Interviewer: The target is tubulin-specific chaperone A from Saccharomycetaceae: MAPTQLEIKVRALQRLVKEEKYYINELEEQKAHIERLKQDPQIDQYDLKKQVEVMEDTKRLLPKFYEKVEQFFADLSNFVKEYQGEEDLTEAKKALESAKVVLDKNKSA

The starting binder is: DSEEQIEELLIELEDLFEMLFFLIRRARRARGGGGNPERYRYYKHKIFYFLHEIEEVLQELEEANQ

Co-folded model of the target and the binder:
Amino acid sequence: MAPTQLEIKVRALQRLVKEEKYYINELEEQKAHIERLKQDPQIDQYDLKKQVEVMEDTKRLLPKFYEKVEQFFADLSNFVKEYQGEEDLTEAKKALESAKVVLDKNKSA
Amino acid sequence: DSEEQIEELLIELEDLFEMLFFLIRRARRARGGGGNPERYRYYKHKIFYFLHEIEEVLQELEEANQ
């Protein structure tokens, strides 16, 4: 059976919340890896530079990613506000709460 | 409305592919000089996870077109 619009919007927002955790952990792992490479006296400086560039690429995607979270949050929020159907809204409200935490964290930084 | 559902599924599919390509690029950079073999295995695992998610969305898209 095809998912309803509500189901799609909820899981899409939930996925973005999980992806935020993934990107943050990725940056932490990239930073740790770069520090280990800096401690290696045999490290090729070109190889080190390439890993730094990978980390910087990850950092550059975050503003665009948070813009997407804002868009999906607003879309689901508006959908729930006007919703007149029979589906349970509990999961939608949980997804909105989780995404709000992600967005508030980003704005205070 | 199935047209709205199809559009929503296509948008979700686009997001999943963006993550998949991100993971592939990271897997490539985890190999070779300055690489991280443990992280390479992690990226491969995540690639398979996202391929499964893509497969599920494709099935739902097929159903929505019927």
């Amino acid at each position: 059976m095809a998912p309803t619009q509500l189901e799609i919007k909820v899981r899409a927002l939930q996925r973005l919340v999980k992806e935020e955790k993934y990107y943050i952990n990725e940056l932490e792992e990239q930073k740790a890896h770069i520090e280990r490479l800096k401690q290696d006296p045999q490290i090729d400086q070109y190889d080190l530079k390439k890993q730094v560039e990978v980390m910087e690429d990850t950092k550059r995607l975050l503003p665009k990613f948070y813009e997407k979270v804002e868009q999906f949050f607003a879309d689901l929020s508006n959908f729930v506000k006007e919703y007149q159907g029979e589906e349970d809204l509990t999961e939608a409200k949980k997804a909105l709460e989780s995404a709000k935490v992600v967005l508030d964290k980003n704005k205070s930084a | 409305d199935s047209e709205e559902q199809i559009e929503e599924l296509l948008i979700e599919l686009e997001d999943l592919f963006e993550m998949l390509f991100f993971l592939i690029r990271r897997a490539r950079r985890a190999r070779g000089g300055g690489g991280n073999p443990e992280r390479y295995r992690y990226y491969k695992h995540k690639i398979f996870y996202f391929l499964h998610e893509i497969e599920e969305v494709l099935q739902e898209l097929e159903e929505a077109n019927q």

All structures and outcomes here are computed rather than measured, with each effect drawn from a comparison of predicted interfaces.

The first trial changes the binder's glutamate 12 to aspartate, arginine 29 to glutamine and arginine 39 to valine. What happens?

Designer: The modelled interface deteriorates sharply, and the binder sits differently. On its first helix, position 12 loses salt bridges to the target's Arg11 and Arg15, while position 29 leaves target Gln51 and Val54. On its second helix, Val39 lies against target Val54 and Asp57, whereas Arg39 paired with Glu26. No single swap can be blamed, and the starting design remains the running best.

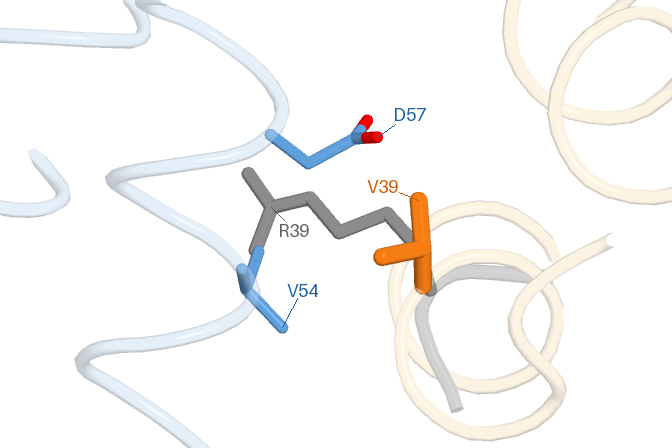
Arginine 39 to valine near target Val54 and Asp57, with the old binder laid onto the new pose, the old side chain gray, the new one orange and target residues blue. Only one of the repeated predictions is pictured each time, with dashes for its possible hydrogen bonds; the discussion ignores those that don't recur across predictions.

Interviewer: What about leucine 9 to glycine, in the first helix?

Designer: It is strongly disfavored by the calculation. Leu9 rests against the target's Ile8, and glycine has no side chain to replace that hydrophobic contact. The salt bridge from binder Glu12 to target Arg11 also goes. Glycine may additionally loosen the helix.

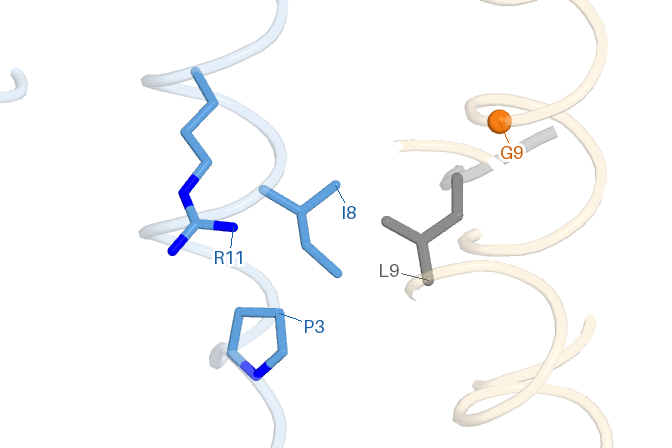
Leucine 9 to glycine, with target Pro3, Ile8 and Arg11.

Interviewer: And glutamine 5 to arginine with arginine 25 to phenylalanine, on the same helix?

Designer: The pair is predicted to be very damaging. Gln5 donated a hydrogen bond to the backbone of target Pro3, while Arg25 had no lasting partner. The variant cannot be placed reliably on the target, so its contacts offer no explanation.

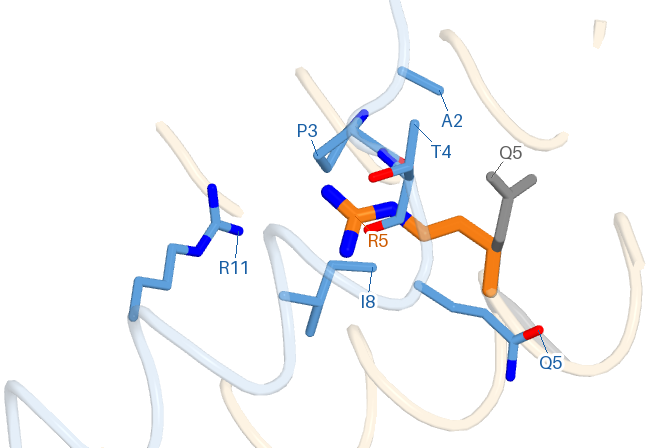
Glutamine 5 to arginine, laid onto the earlier pose, near target Pro3, Thr4, Gln5 and Ile8.

Interviewer: How do asparagine 36 to glutamate and glutamate 53 to aspartate fare?

Designer: The calculation heavily disfavors them. In the binder's loop, Asn36 lay against target His33, and on the second helix, Glu53 paired with target Arg15. A shorter acid might struggle to reach that arginine, but the new placement is too uncertain to tell.

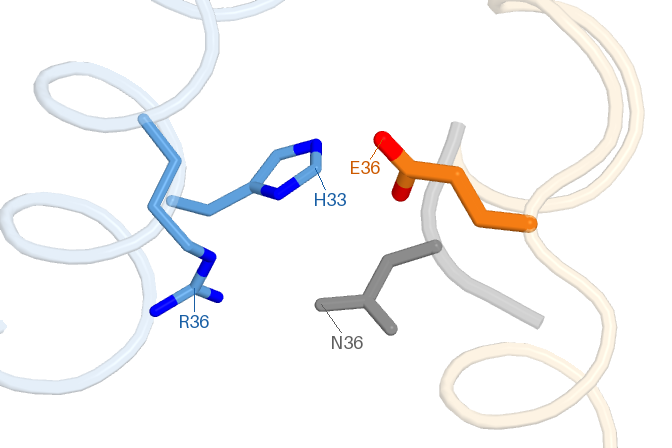
Asparagine 36 to glutamate, laid onto the earlier pose, with target His33 and Arg36.

Interviewer: What does glutamate 55 to lysine do in the second helix?

Designer: It is predicted to be tolerated, with essentially no change, and is not kept. Neither side chain holds a contact with the target, which probably explains why reversing the charge matters so little. Elsewhere, binder Arg26 loses its salt bridge to target Glu26 without evident cost.

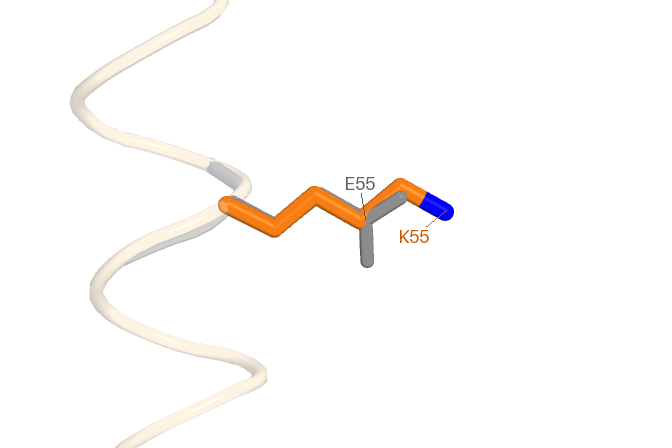
Glutamate 55 to lysine, with no target residue near enough to draw.

Interviewer: And lysine 46 to leucine, also in the second helix?

Designer: The modelled interface deteriorates badly. Leucine touches the target's Tyr22 just as lysine did, but the binder shifts. Its Gln5 loses the hydrogen bond to target Pro3, its Glu12 the bridge to Arg11, and its Arg26 the contact with Val54. Keeping a local contact apparently does not guarantee the wider fit.

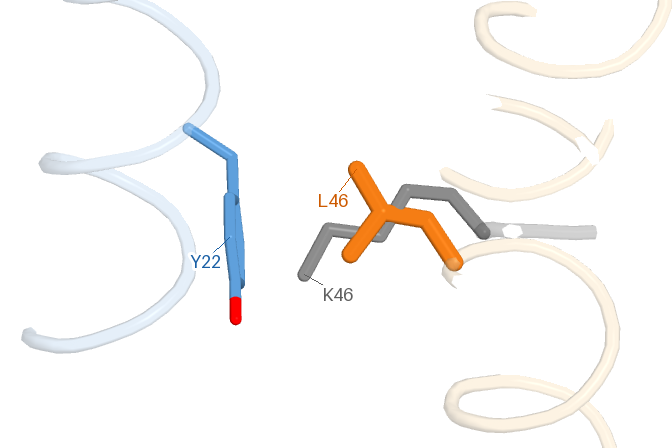
Lysine 46 to leucine beside target Tyr22.

Interviewer: What follows from arginine 26 to glutamate with asparagine 36 to methionine?

Designer: They are predicted to be highly damaging. Arg26, on the binder's first helix, formed salt bridges with target Glu26 and Asp57 and a hydrogen bond with Thr58. Its replacement puts a negative charge beside the target's Glu26, while Met36 only grazes target Glu29 and the loop loses its hydrogen bonds to His33. Repulsion is a plausible cause, though the swaps are not separated.

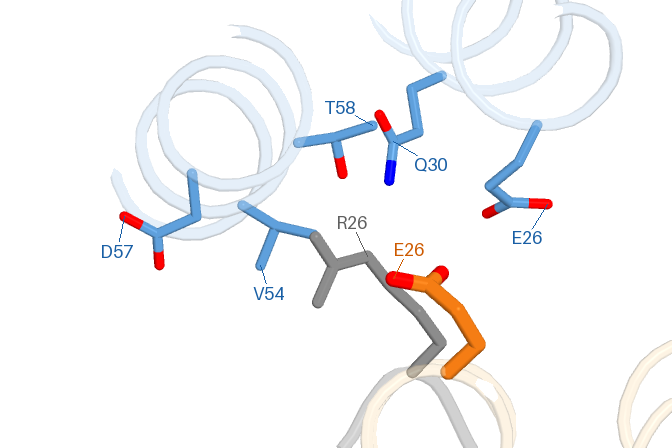
Arginine 26 to glutamate among target Glu26, Val54, Asp57 and Thr58.

Interviewer: Suppose glutamine 5 to arginine, glutamate 8 to aspartate and arginine 25 to phenylalanine come together?

Designer: The modelled interface improves, and all three enter the running best. Arg5 keeps the hydrogen bond to the backbone of target Pro3 and also lies along Thr4, Gln5 and Ile8. Asp8, on the first helix, retains the salt bridge to target Lys9 and adds a hydrogen bond to target Gln5. Phe25 finds no stable partner. The other two swaps were disfavored without Asp8, so the shorter acid makes the difference in this combination, perhaps through its new hydrogen bond.

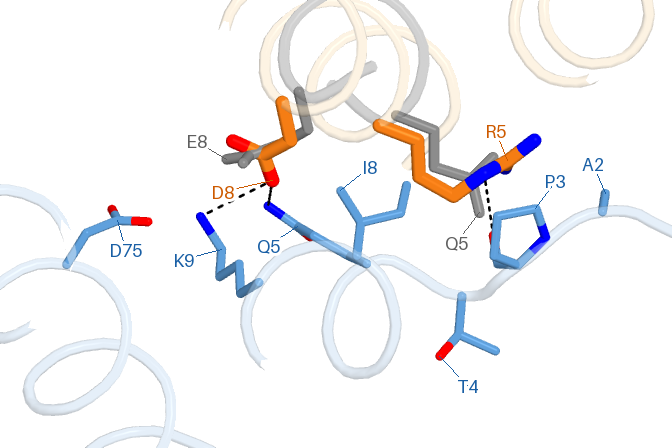
Glutamate 8 to aspartate and glutamine 5 to arginine, with target Pro3, Thr4, Gln5, Ile8 and Lys9.

Interviewer: What about methionine 19 to aspartate, arginine 29 to glutamate and glutamate 63 to aspartate?

Designer: This set is strongly disfavored, leaving no dependable pose. Met19 had nestled against target Glu19, Tyr22 and Tyr23, Arg29 had contacted target Gln51 and Val54, and Glu63, late in the second helix, had bonded to the backbone of target Met1. Adding negative charge near an already acidic stretch of the target may be the trouble.

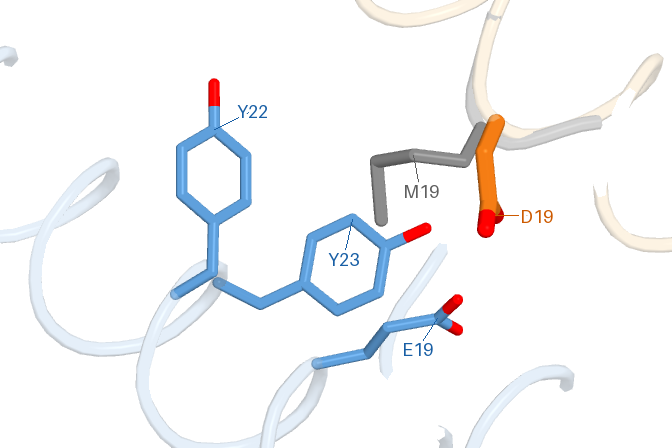
Methionine 19 to aspartate, laid onto the earlier pose, with target Glu19, Tyr22 and Tyr23.

Interviewer: And glutamate 4 to aspartate with glutamate 12 to aspartate, both in the first helix?

Designer: They are predicted to be tolerated, and the running best stays as it is. Asp4 only brushes target Gln5, to which Glu4 was hydrogen-bonded, but Asp12 keeps both salt bridges to target Arg11 and Arg15. That Arg15 also trades binder Glu53 for Asp15 as a partner. In this setting, a shorter acid at position 12 seems sufficient.

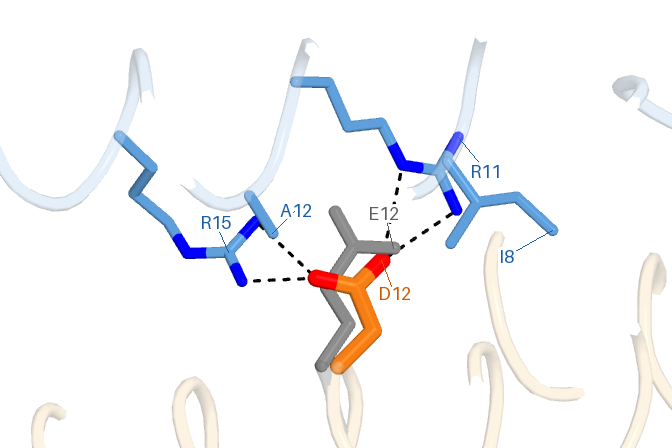
Glutamate 12 to aspartate, with target Ile8, Arg11, Ala12 and Arg15.

Interviewer: How about arginine 5 to leucine with methionine 19 to valine?

Designer: The calculation disfavors them by a wide margin. Arg5 engaged the target from Pro3 to Ile8, and Met19 reached target Tyr22 and Tyr23. Leucine's side chain cannot form hydrogen bonds, and valine is shorter than methionine and less suited to a helix. Either could matter, but the variant has no trustworthy pose to inspect.

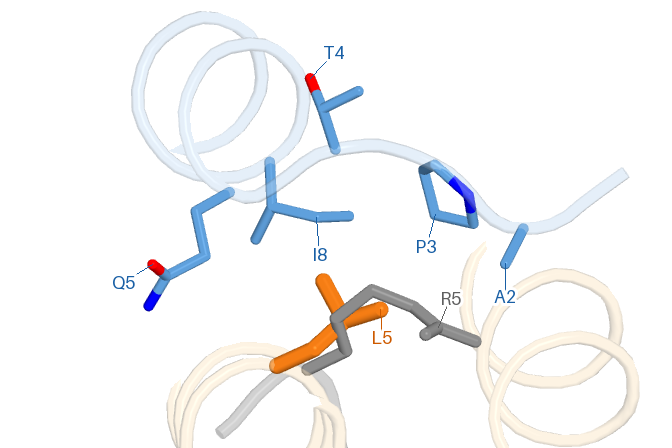
Arginine 5 to leucine near target Pro3, Thr4, Gln5 and Ile8.

Interviewer: What happens with glutamate 12 to phenylalanine?

Designer: The modelled interface deteriorates greatly. The ring lies against target Ala12 and Arg15, but the salt bridges to Arg11 and Arg15 disappear, as does the hydrogen bond from binder Arg26 to target Thr58. Since aspartate was tolerated when it kept those bridges, charge pairing appears to count for more here than bulk.

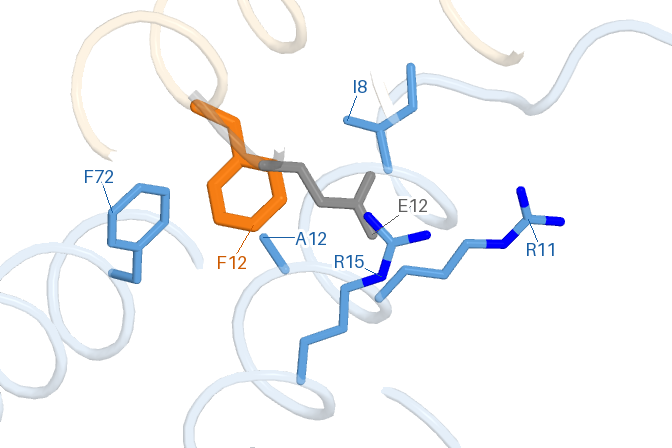
Glutamate 12 to phenylalanine, with target Arg11, Ala12 and Arg15.

Interviewer: And glutamate 60 to aspartate, in the second helix?

Designer: It is predicted to be advantageous and joins the running best. Like the glutamate, Asp60 touches target Pro3 and pairs with Arg11. Elsewhere, binder Arg26 and Glu63 gain hydrogen bonds to the backbones of target Val54 and Ala2, respectively, while binder Asp8 slips off Ile8. The shorter side chain may let the helices settle differently, but its own contacts do not explain the gain.

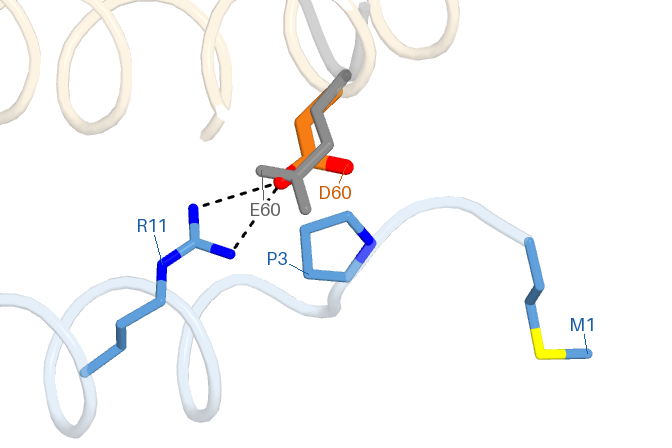
Glutamate 60 to aspartate, with target Met1, Pro3 and Arg11.

Interviewer: What comes of phenylalanine 22 to glycine with glycine 35 to serine?

Designer: The pair is favored by the calculation, and both are carried forward. On the first helix, position 22 gives up its contacts with target Tyr23, Glu26 and Leu61. In the loop, where Gly35 bonded to target His33 through its backbone, Ser35 forms hydrogen bonds with both His33 and Asp47. Better anchoring of the loop might outweigh the missing ring, or removing the ring might itself help. This trial cannot distinguish the two.

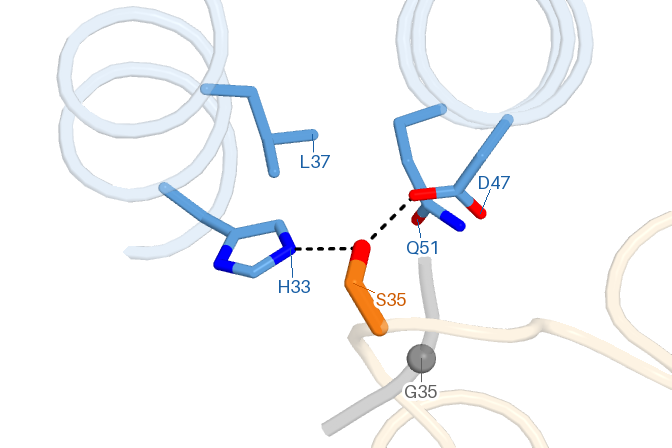
Glycine 35 to serine, with target His33, Leu37, Asp47 and Gln51.

Interviewer: How does lysine 46 to leucine fare in this running best?

Designer: It is predicted to be severely damaging. Lys46 now forms a salt bridge with target Glu19, which leucine exchanges for contact with Tyr22. Farther away, binder Asp8 loses its packing against target Gln5, Ile8 and Lys9. The lost bridge may contribute, but leucine was also disfavored when there was no bridge to lose, suggesting a broader effect on how the binder sits.

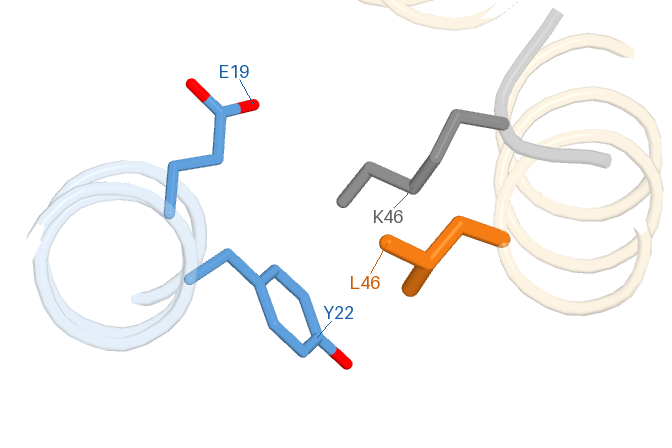
Lysine 46 to leucine, with target Glu19 and Tyr22.

Interviewer: What about arginine 31 to valine, in the loop?

Designer: The modelled interface holds level, and the swap is not adopted. Both residues form a hydrogen bond to target Lys50 through their backbone, which probably makes the side chain unimportant.

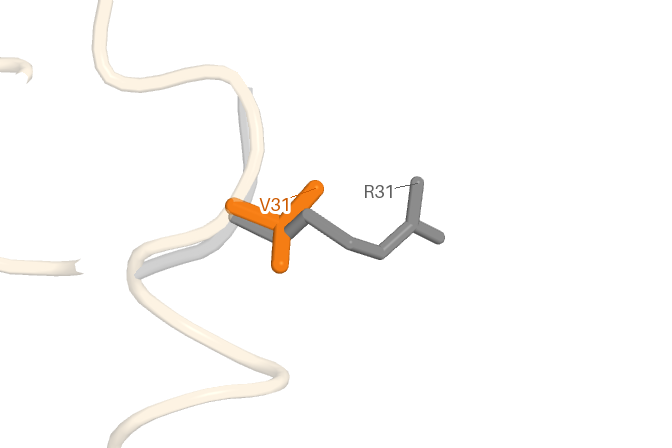
Arginine 31 to valine, with no target residue close enough to be shown.

Interviewer: And glutamate 4 to aspartate, asparagine 36 to glutamate and lysine 46 to leucine together?

Designer: They are strongly disfavored. Position 4 hardly reaches target Gln5 either way, Glu36 drops the contact Asn36 had with target His33, and Leu46 again trades target Glu19 for Tyr22. The loop also loses backbone hydrogen bonds to target Gln51 and Asp47. Leu46 was very damaging alone, so this says little about the other two swaps.

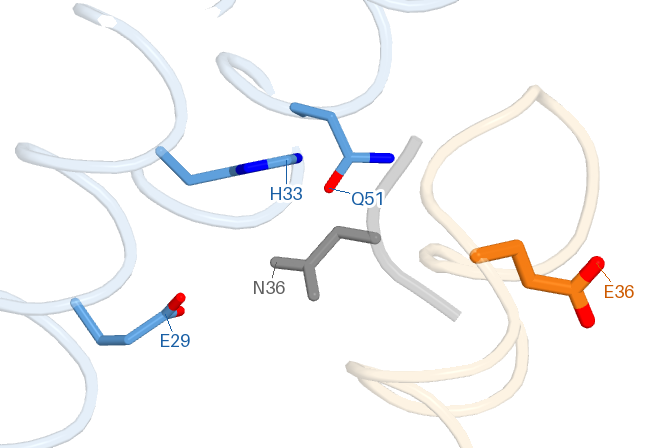
Asparagine 36 to glutamate, with target Glu29, His33 and Gln51.

Interviewer: What does isoleucine 11 to valine do in the first helix?

Designer: It is predicted to be tolerated, with no real gain, so Ile11 stays. Both side chains rest against the target's Phe72, and the smaller hydrophobic group seems enough to meet that ring.

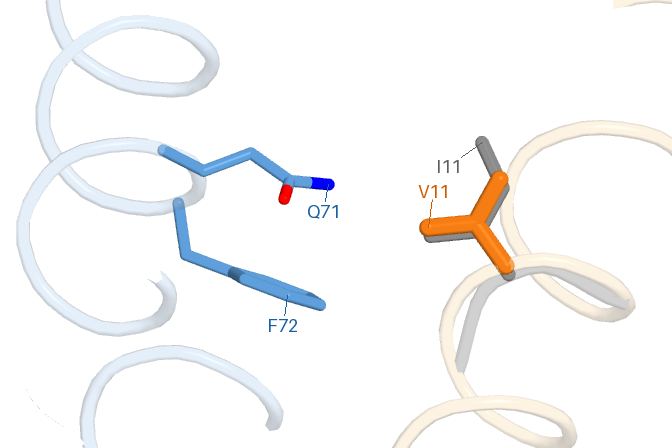
Isoleucine 11 to valine beside target Gln71 and Phe72.

Interviewer: And aspartate 8 to lysine?

Designer: The modelled interface deteriorates steeply, and the binder's placement becomes uncertain. Asp8 had a hydrogen bond to target Gln5 and a salt bridge to Lys9. Lysine might seem to suit the target's nearby Asp75, but it would also face Lys9 with a like charge. Since both glutamate and aspartate pair with Lys9, that partner probably matters more.

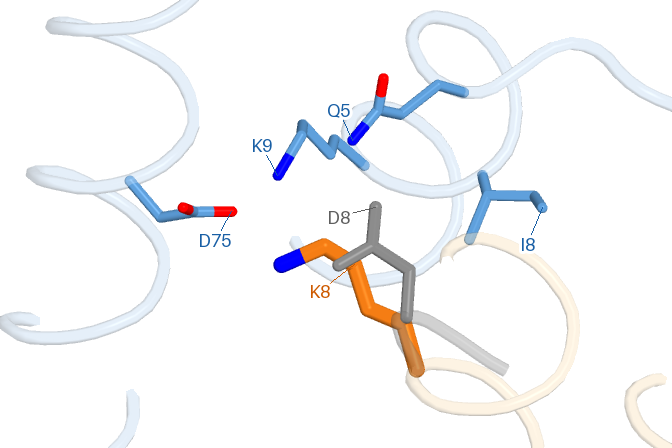
Aspartate 8 to lysine, with target Gln5, Ile8, Lys9 and Asp75.

Interviewer: Which design is best overall?

Designer: The one carrying Arg5, Asp8, Gly22, Phe25, Ser35 and Asp60. The calculation favors it greatly over the start, and its interface is predicted with confidence. Its sequence is: DSEERIEDLLIELEDLFEMLFGLIFRARRARGGGSNPERYRYYKHKIFYFLHEIEEVLQDLEEANQ

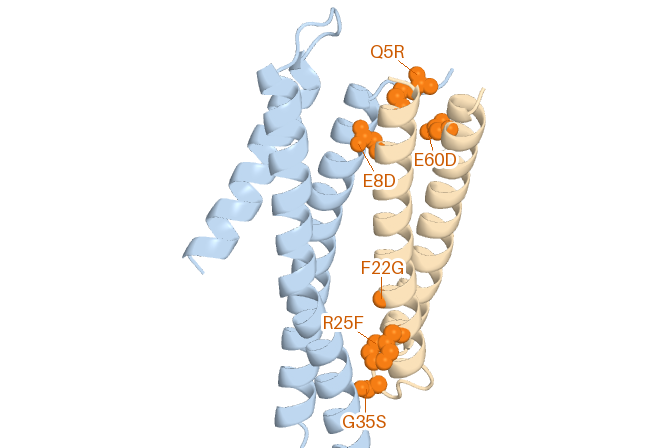
The whole final complex, with the target pale blue, the binder pale orange and the side chains that differ from the start as orange spheres.

Interviewer: What does this target want from a binder?

Designer: The predictions favor charges matched to each part of its surface. Binder acids face the basic residues: Asp8 meets target Lys9, Glu12 meets Arg11 and Arg15, Glu53 meets Arg15, and Asp60 meets Arg11, while binder Asp15 and Glu18 share target Lys68. Aspartate is preferred at 8 and 60 in the settings tried. Binder bases face the acidic stretch, with Lys46 at target Glu19, Arg26 at Glu26, Arg39 at Glu29 and Arg29 at Asp57.

The favored design also has hydrophobic side chains at binder positions 9 and 11, against target Ile8 and Phe72. Its Arg5 lies along the start of the target chain, and its loop offers hydrogen bonds to target His33, Asp47, Lys50 and Gln51 through Ser35 and the backbone.

The single swaps argue against glycine at 9, phenylalanine at 12, lysine at 8 and leucine at 46. Acids at 19, 26, 29 and 36 are suspect too, although they appear only alongside other swaps. The predictions leave room for variation at 55, which has no lasting contact, at 31, which uses its backbone, and at 11, where valine serves about as well as isoleucine.